Side-chain changes in a nanobody against ClpS

The target is the Clp protease adapter protein ClpS from Campylobacterales: MATKHEHSTQLNILVEHPKQYNVFLLNDDYTSMDFVVDILMKLFRRNFQEAHAIMIEVHRSGRGLCGVYPYEVAETKVHQVGTLARENGFPLKAVMEEA

The starting binder is a nanobody: EVQLVESGGGVVQPGGSLRLSCAASGFTFSDSYMYWYRQAAGIERELIASISSSGRARYVDSVKGRFTISRDNSENTMYLQMNSLRAEDTGLYYCARLDYRGRGGGFRPGSLRYYWGQGTLVTVSS

Here is the predicted structure of the unmutated complex.
């Protein structure tokens, strides 16, 4: 009873409150503005107004917040950005960090 | 010197149409990303549409299906065809160019610059 409750409590904490990760796009001098907006709309599900604003922030601040996700989703997003960018001949990168 | 000159604004009834023009000079228009913005009284300018150098168009949701952005690179002119106009579309319409200066790496505050035209007024009223 106590041991089962303690294990359930630990499992519930892990399941209920996963750590969240910020995903940022990083600025570079070669990736087109249009491609950055495409990534934000298609991969990060931003509408056009939001994607445009984040693209401007990437340029002005060096990085722009694309979304906040649990670890595995954030890792997948970072990988997908790199893959799509390379396929299109761009050096665009994403990074993730604990929120 | 970059110059953007809007024209084609006017007064129109709801459901009507207008075509705006933006005559551009002072830069290589065919390589540029161009934008339409609008500003209603007491509100910040809002993005409505963009067109890439290759002619790829994007729209905010409030104008999708009603507005069409286009460009004619031989005339250095961008257009906005506005159909099914509503009272909410009333405002000052600006064309804009976003100039990306500072290619060569690194972040430089202020290297990204908007160029604006003077605006053309669109009034939708009965």
């Amino acid at each position: 009873m106590a041991t089962k409750h303690e294990h359930s409590t630990q499992l519930n904490i892990l399941v209920e409150h996963p750590k969240q990760y910020n995903v940022f796009l990083l600025n570079d001098d070669y990736t087109s503005m249009d491609f950055v907006v495409d990534i934000l709309m298609k991969l990060f599900r931003r509408n056009f107004q939001e994607a445009h604003a984040i693209m401007i922030e990437v340029h002005r601040s060096g990085r722009g917040l694309c979304g906040v996700y649990p670890y595995e989703v954030a890792e997948t997003k970072v990988h997908q950005v790199g893959t799509l960018a390379r396929e299109n001949g761009f050096p665009l990168k994403a990074v993730m960090e604990e929120a | 010197e970059v110059q953007l000159v809007e024209s084609g604004g006017g007064v129109v009834q709801p459901g009507g149409s207008l075509r705006l023009s933006c005559a551009a000079s002072g830069f290589t228009f065919s390589d540029s990303y161009m934008y339409w913005y609008r500003q209603a009284a007491g509100i910040e300018r809002e993005l409505i549409a963009s067109i890439s150098s290759s002619g790829r168009a994007r729209y905010v949701d409030s104008v999708k299906g009603r507005f069409t952005i286009s460009r004619d690179n031989s005339e250095n002119t961008m257009y906005l065809q506005m159909n099914s106009l509503r009272a909410e579309d009333t405002g000052l319409y600006y064309c804009a160019r976003l100039d990306y200066r500072g290619r060569g790496g690194g972040f430089r505050p202020g290297s990204l610059r908007y160029y604006w035209g003077q605006g053309t007024l669109v009034t939708v009223s009965s």

Residues are numbered sequentially along each chain, not by an antibody scheme. The mostly helical site on ClpS has an acidic pair, D34 and D38, beside a largely nonpolar surface of M33, V37, M41, F48, H52 and I56. Farther along lie H59, R60 and a loop bearing N27 and D29. The nanobody's CDR2 faces the acidic pair, CDR1 and the framework cover much of the nonpolar surface, and CDR3 reaches toward the loop.

However plausible they look, all structures and binding effects here are computed, not measured. Each mutant is made from, and compared with, the best design so far, called the incumbent.

G104A, in CDR3, is predicted to be harmless. The glycine's backbone hydrogen bond to target D29 disappears, apparently at little cost. A tie leaves the incumbent in place, so the change is not kept.

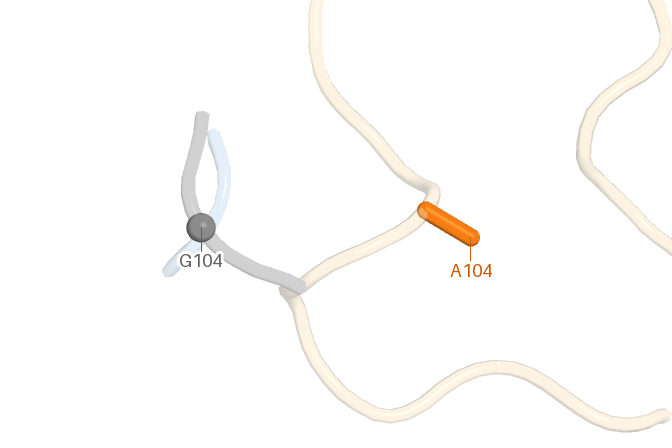
G104A with the old binder laid onto the new pose, old side chains in these close-ups being gray, new ones orange and target residues blue, though none is near enough to draw here. These views use one predicted model apiece and draw its polar contacts as dashes; the text counts only contacts that most of the models share.

R108S, also in CDR3, leaves predicted binding about the same and is set aside. Neither residue holds a lasting contact with ClpS in this design.

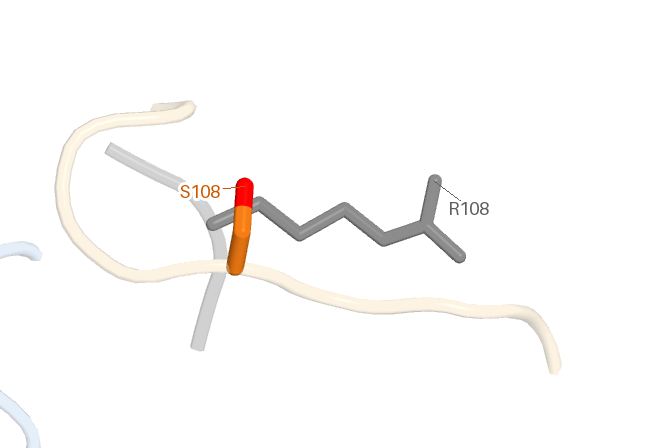
R108S, with no target residue close enough to show.

With Y33W in CDR1 and R56T in CDR2, the modelled interface deteriorates. Tryptophan rests on target M33 and D34 as tyrosine does, but threonine gives up the arginine's salt bridges to target D34 and D38. New hydrogen bonds from binder S52 and S54 to target D34 seem not to compensate, although the bulkier ring could also be responsible.

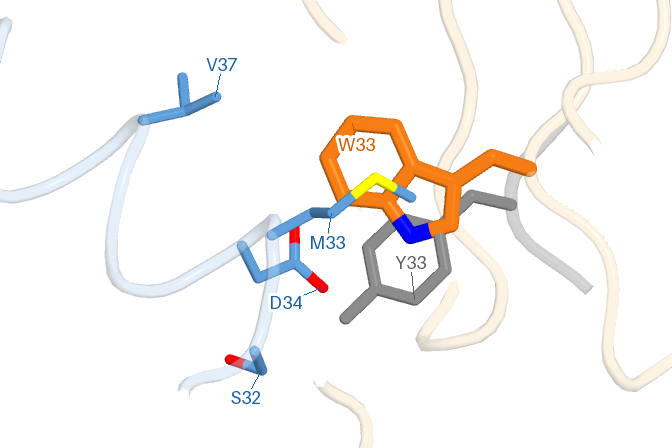
Y33W beside target S32, M33, D34 and V37.

Y59T in CDR2 with L112I in CDR3 makes no predicted difference. Binder position 59 only grazes target F48 either way, and isoleucine keeps the leucine's packing against target I56 and H59. Binder Y114 loses its hydrogen bond to target H52 without evident penalty.

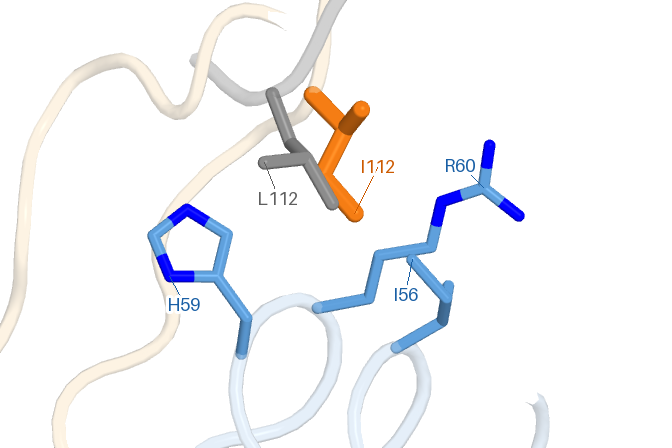
L112I with target I56, H59 and R60.

Y114F, in CDR3, is predicted to be harmless. Removing the hydroxyl removes the hydrogen bond to target H52, while the ring stays on target I56 and binder F107 picks up target L26. That bond appears dispensable.

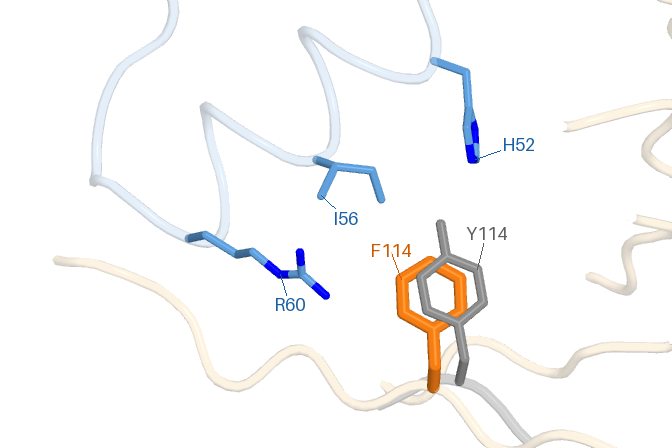
Y114F near target H52, I56 and R60.

The CDR2 mutant R58H is predicted to bind worse. Arginine forms salt bridges with target D34 and D38, hydrogen-bonds to the D34 backbone and lies against target V37 and F48. Histidine offers only packing, on target M41 and F48, and binder Y37 loses its hydrogen bond to target H52. This spot seems to suit a long side chain with a positive tip.

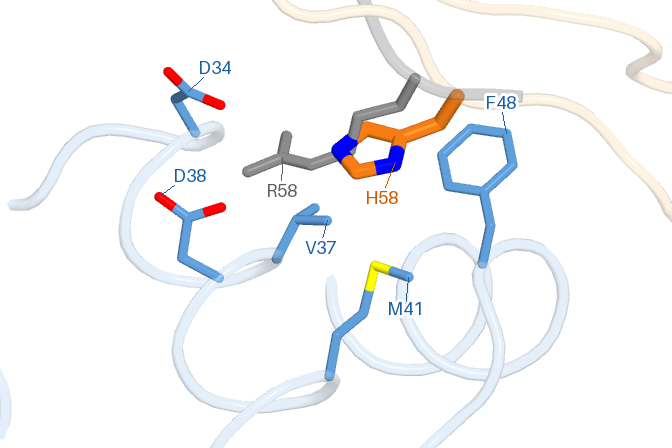
R58H among target D34, V37, D38, M41 and F48.

R58M with Y59W gives a predicted loss. Methionine reaches target M41 and F48 but cannot pair with the acids, and tryptophan merely brushes target F48. Other contacts lapse too, including the salt bridge from binder R56 to target D34. Length without charge is probably not enough at position 58.

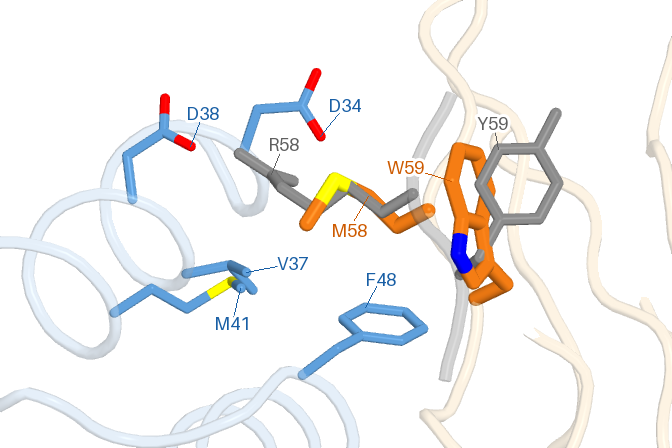
R58M and Y59W with target D34, V37, D38, M41 and F48.

Together, the CDR3 changes G102R and L112Q are predicted to be harmful. The new arginine only skims target N27, D29 and H59, while glutamine keeps target H59 but loses I56. A polar amide may suit that nonpolar spot poorly, though neither change is tested alone.

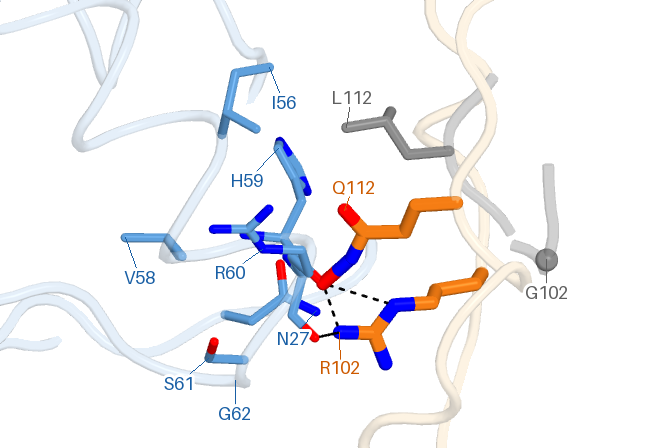
L112Q and G102R, with target residues including N27, I56, H59 and R60.

R58G with the CDR3 change F107Y brings a large predicted loss. The mutant cannot be placed reliably on ClpS, so its contacts are unknown. Removing the well-connected arginine is the likelier cause, since F107 has only glancing contact with target N27 and H59.

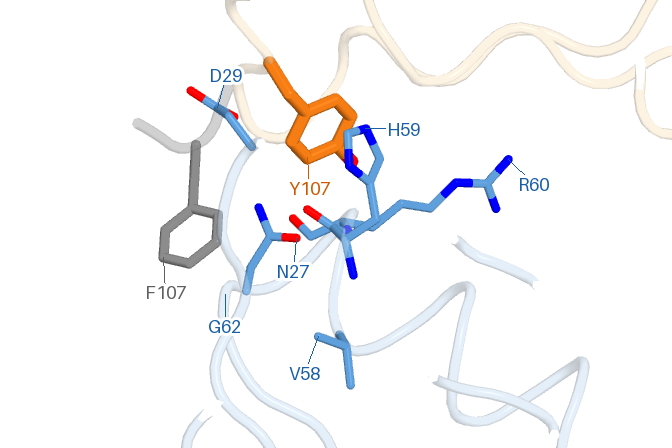
F107Y, with the mutant laid onto the earlier design's pose, near target N27, D29, H59 and R60.

With S52N, in CDR2, the modelled interface improves. Serine makes no stable contact, whereas the longer asparagine just reaches target D34. Its amide could suit that acid, but so light a touch does not fully explain the result. This mutant becomes the incumbent.

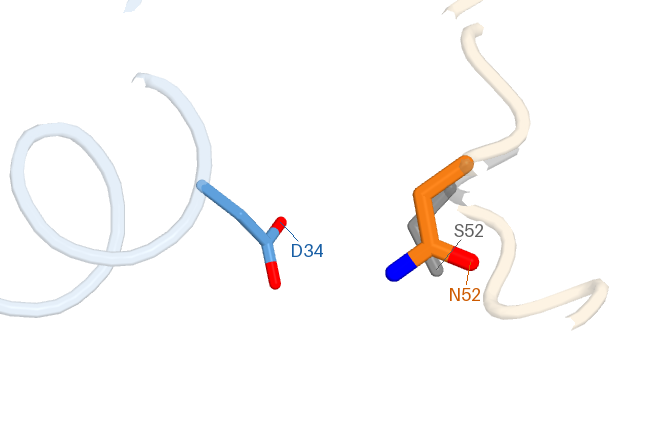
S52N next to target D34.

R56K with F107I is predicted to bind about as well as the incumbent, and is not kept. Lysine preserves the salt bridges to target D34 and D38. F107, which now lies against target M33, M55 and H59, gives way to an isoleucine with only marginal contacts, so the ring's packing may be inessential.

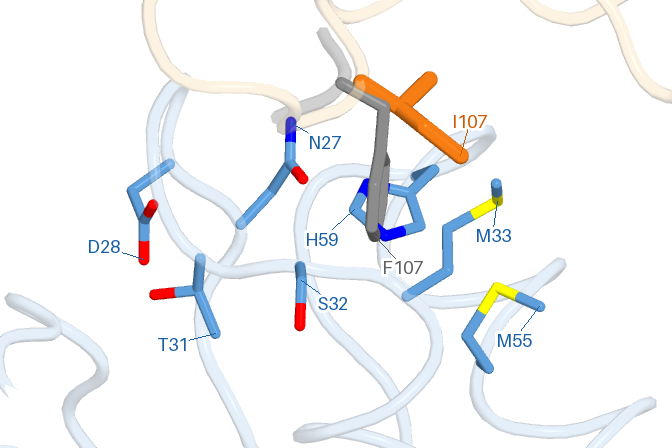
F107I with target residues including N27, M33, M55 and H59.

R58I with R108D is predicted to bind far worse, and no dependable pose emerges. Isoleucine cannot form the salt bridges of R58. In the incumbent, R108 now pairs with target D29 and makes a backbone hydrogen bond to target H59, so aspartate could replace attraction with repulsion. Either change may contribute.

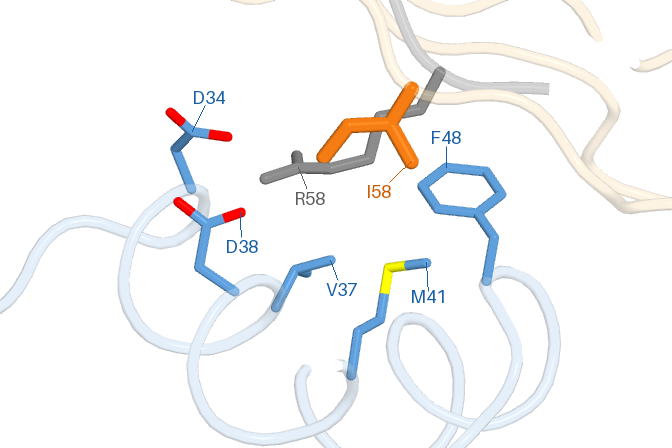
R58I amid target D34, V37, D38, M41 and F48.

Y33L with R108S yields a predicted gain. Leucine stays on target M33 but drops the tyrosine's packing and hydrogen bond with target D34, and serine gives up the salt bridge to target D29. Binder R58 adds packing on target M41, while R56 sits near the like charge of target K42. A better fit for R58 is possible, but the contacts offer no clear explanation. Both changes carry forward.

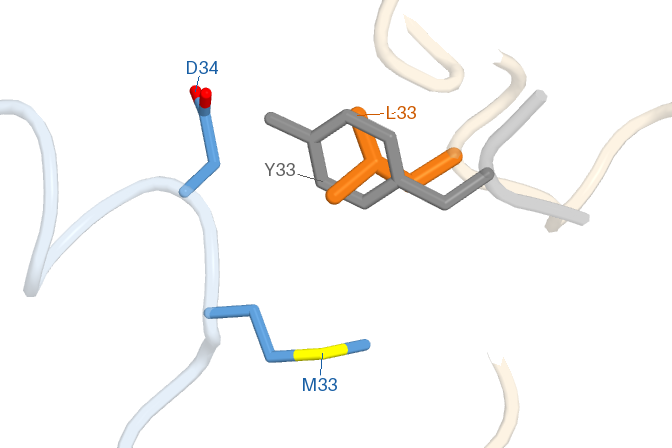
Y33L against target M33 and D34.

R56K with the CDR3 change G110D is predicted to be helpful. Lysine keeps the salt bridge to target D38, loses the one to D34 and remains near target K42. Glycine faintly touches target H59, whereas aspartate has no regular partner. These contacts do not account for the gain, and neither change can take sole credit. The pair joins the incumbent.

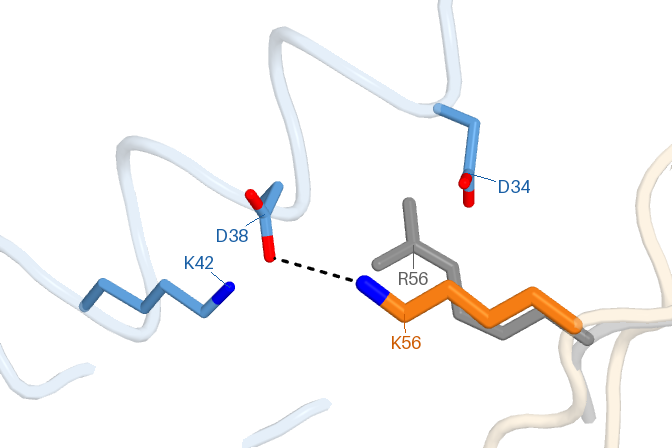
R56K with target D34, D38 and K42.

With L33Y and S108R, which restore two starting residues, the modelled interface deteriorates sharply. Tyrosine regains its hydrogen bond to target D34 and arginine its salt bridge to target D29, and other polar contacts appear. However, binder N52 loses the hydrogen bond and packing it now has with target D34. Tyrosine may compete with it for that acid, though the effect of S108R cannot be separated.

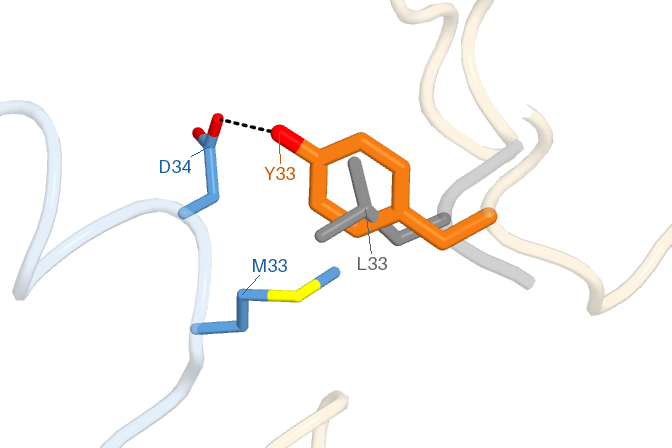
L33Y beside target M33 and D34.

The CDR3 pair L98H and Y114R is predicted to be harmful. Histidine, though more polar than leucine, still meets target M33. Arginine loses the hydrogen bond to target H52 and approaches target R60, where repulsion is plausible. Binder N52, R58 and V60 also shed some packing.

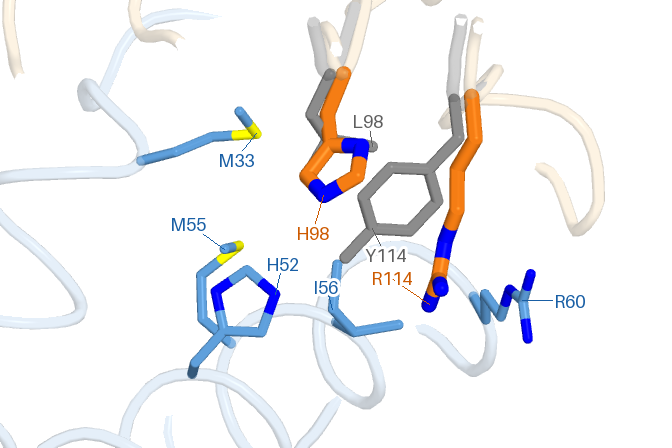
L98H and Y114R with target M33, H52, M55, I56 and R60.

N52R with F107H produces a large predicted loss. Arginine trades the asparagine's hydrogen bond for salt bridges to target D34 and D38, but binder K56 loses its own bridge to D38 and R58 its packing there. Another positive charge may overcrowd the acids. Meanwhile F107, now against target R60, S61 and G62, becomes a histidine that retains only G62.

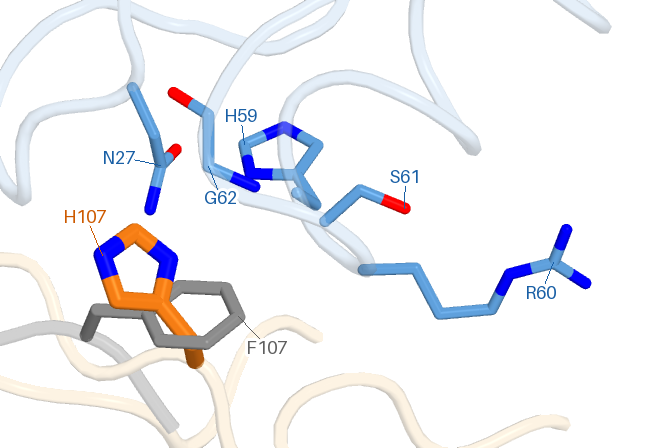
F107H near target N27, H59, R60, S61 and G62.

N52Y with R58S is predicted to bind far worse. No trustworthy pose is available to inspect, but both changes replace partners of target D34, and serine has neither the charge nor the reach of arginine.

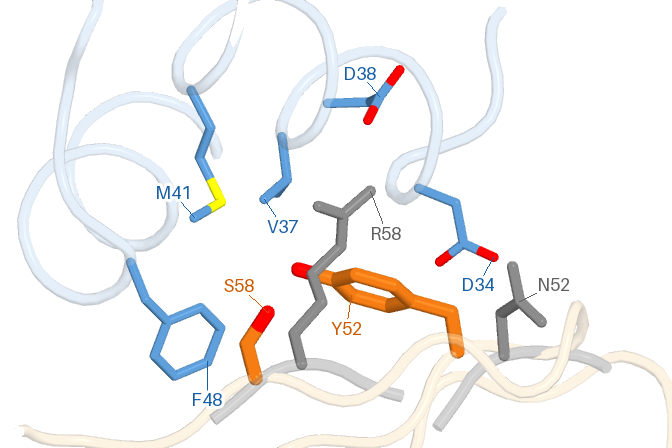
R58S and N52Y with target D34, V37, D38, M41 and F48.

The best design overall carries Y33L, S52N, R56K, R108S and G110D. Its interface is modelled with confidence, and it is predicted to bind far better than the start.

Its sequence is: EVQLVESGGGVVQPGGSLRLSCAASGFTFSDSLMYWYRQAAGIERELIASINSSGKARYVDSVKGRFTISRDNSENTMYLQMNSLRAEDTGLYYCARLDYRGRGGGFSPDSLRYYWGQGTLVTVSS

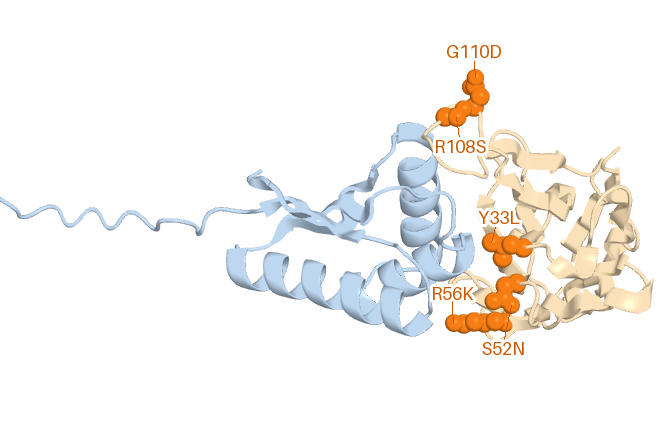
The whole final complex, with ClpS pale blue, the nanobody pale orange and the side chains that differ from the start as orange spheres.

For this target, the predictions most consistently favor arginine at binder position 58, pairing with target D34 and D38 while lying across V37, M41 and F48. Every mutant that replaces it fares worse, although only R58H isolates the position. Around it they favor a neutral hydrogen-bond donor, asparagine, at 52 and a positive residue at 56. Leucine at 33, on target M33, is favored together with serine at 108, as is lysine at 56 together with aspartate at 110.

The rest of the modelled interface relies on nonpolar and aromatic side chains. Binder Y35, Y37, L47 and V60 cover target F48 and H52, binder L98 meets target M33, and binder Y100 spans target N27, D29 and H59. Leucine or isoleucine at 112 suits target I56, and tyrosine or phenylalanine serves at 114. Paired changes suggest avoiding arginine at 52, a polar residue at 112 and positive charge near target R60. Extra salt bridges alone bring no assurance of a predicted gain, especially when existing contacts with the acidic pair are lost.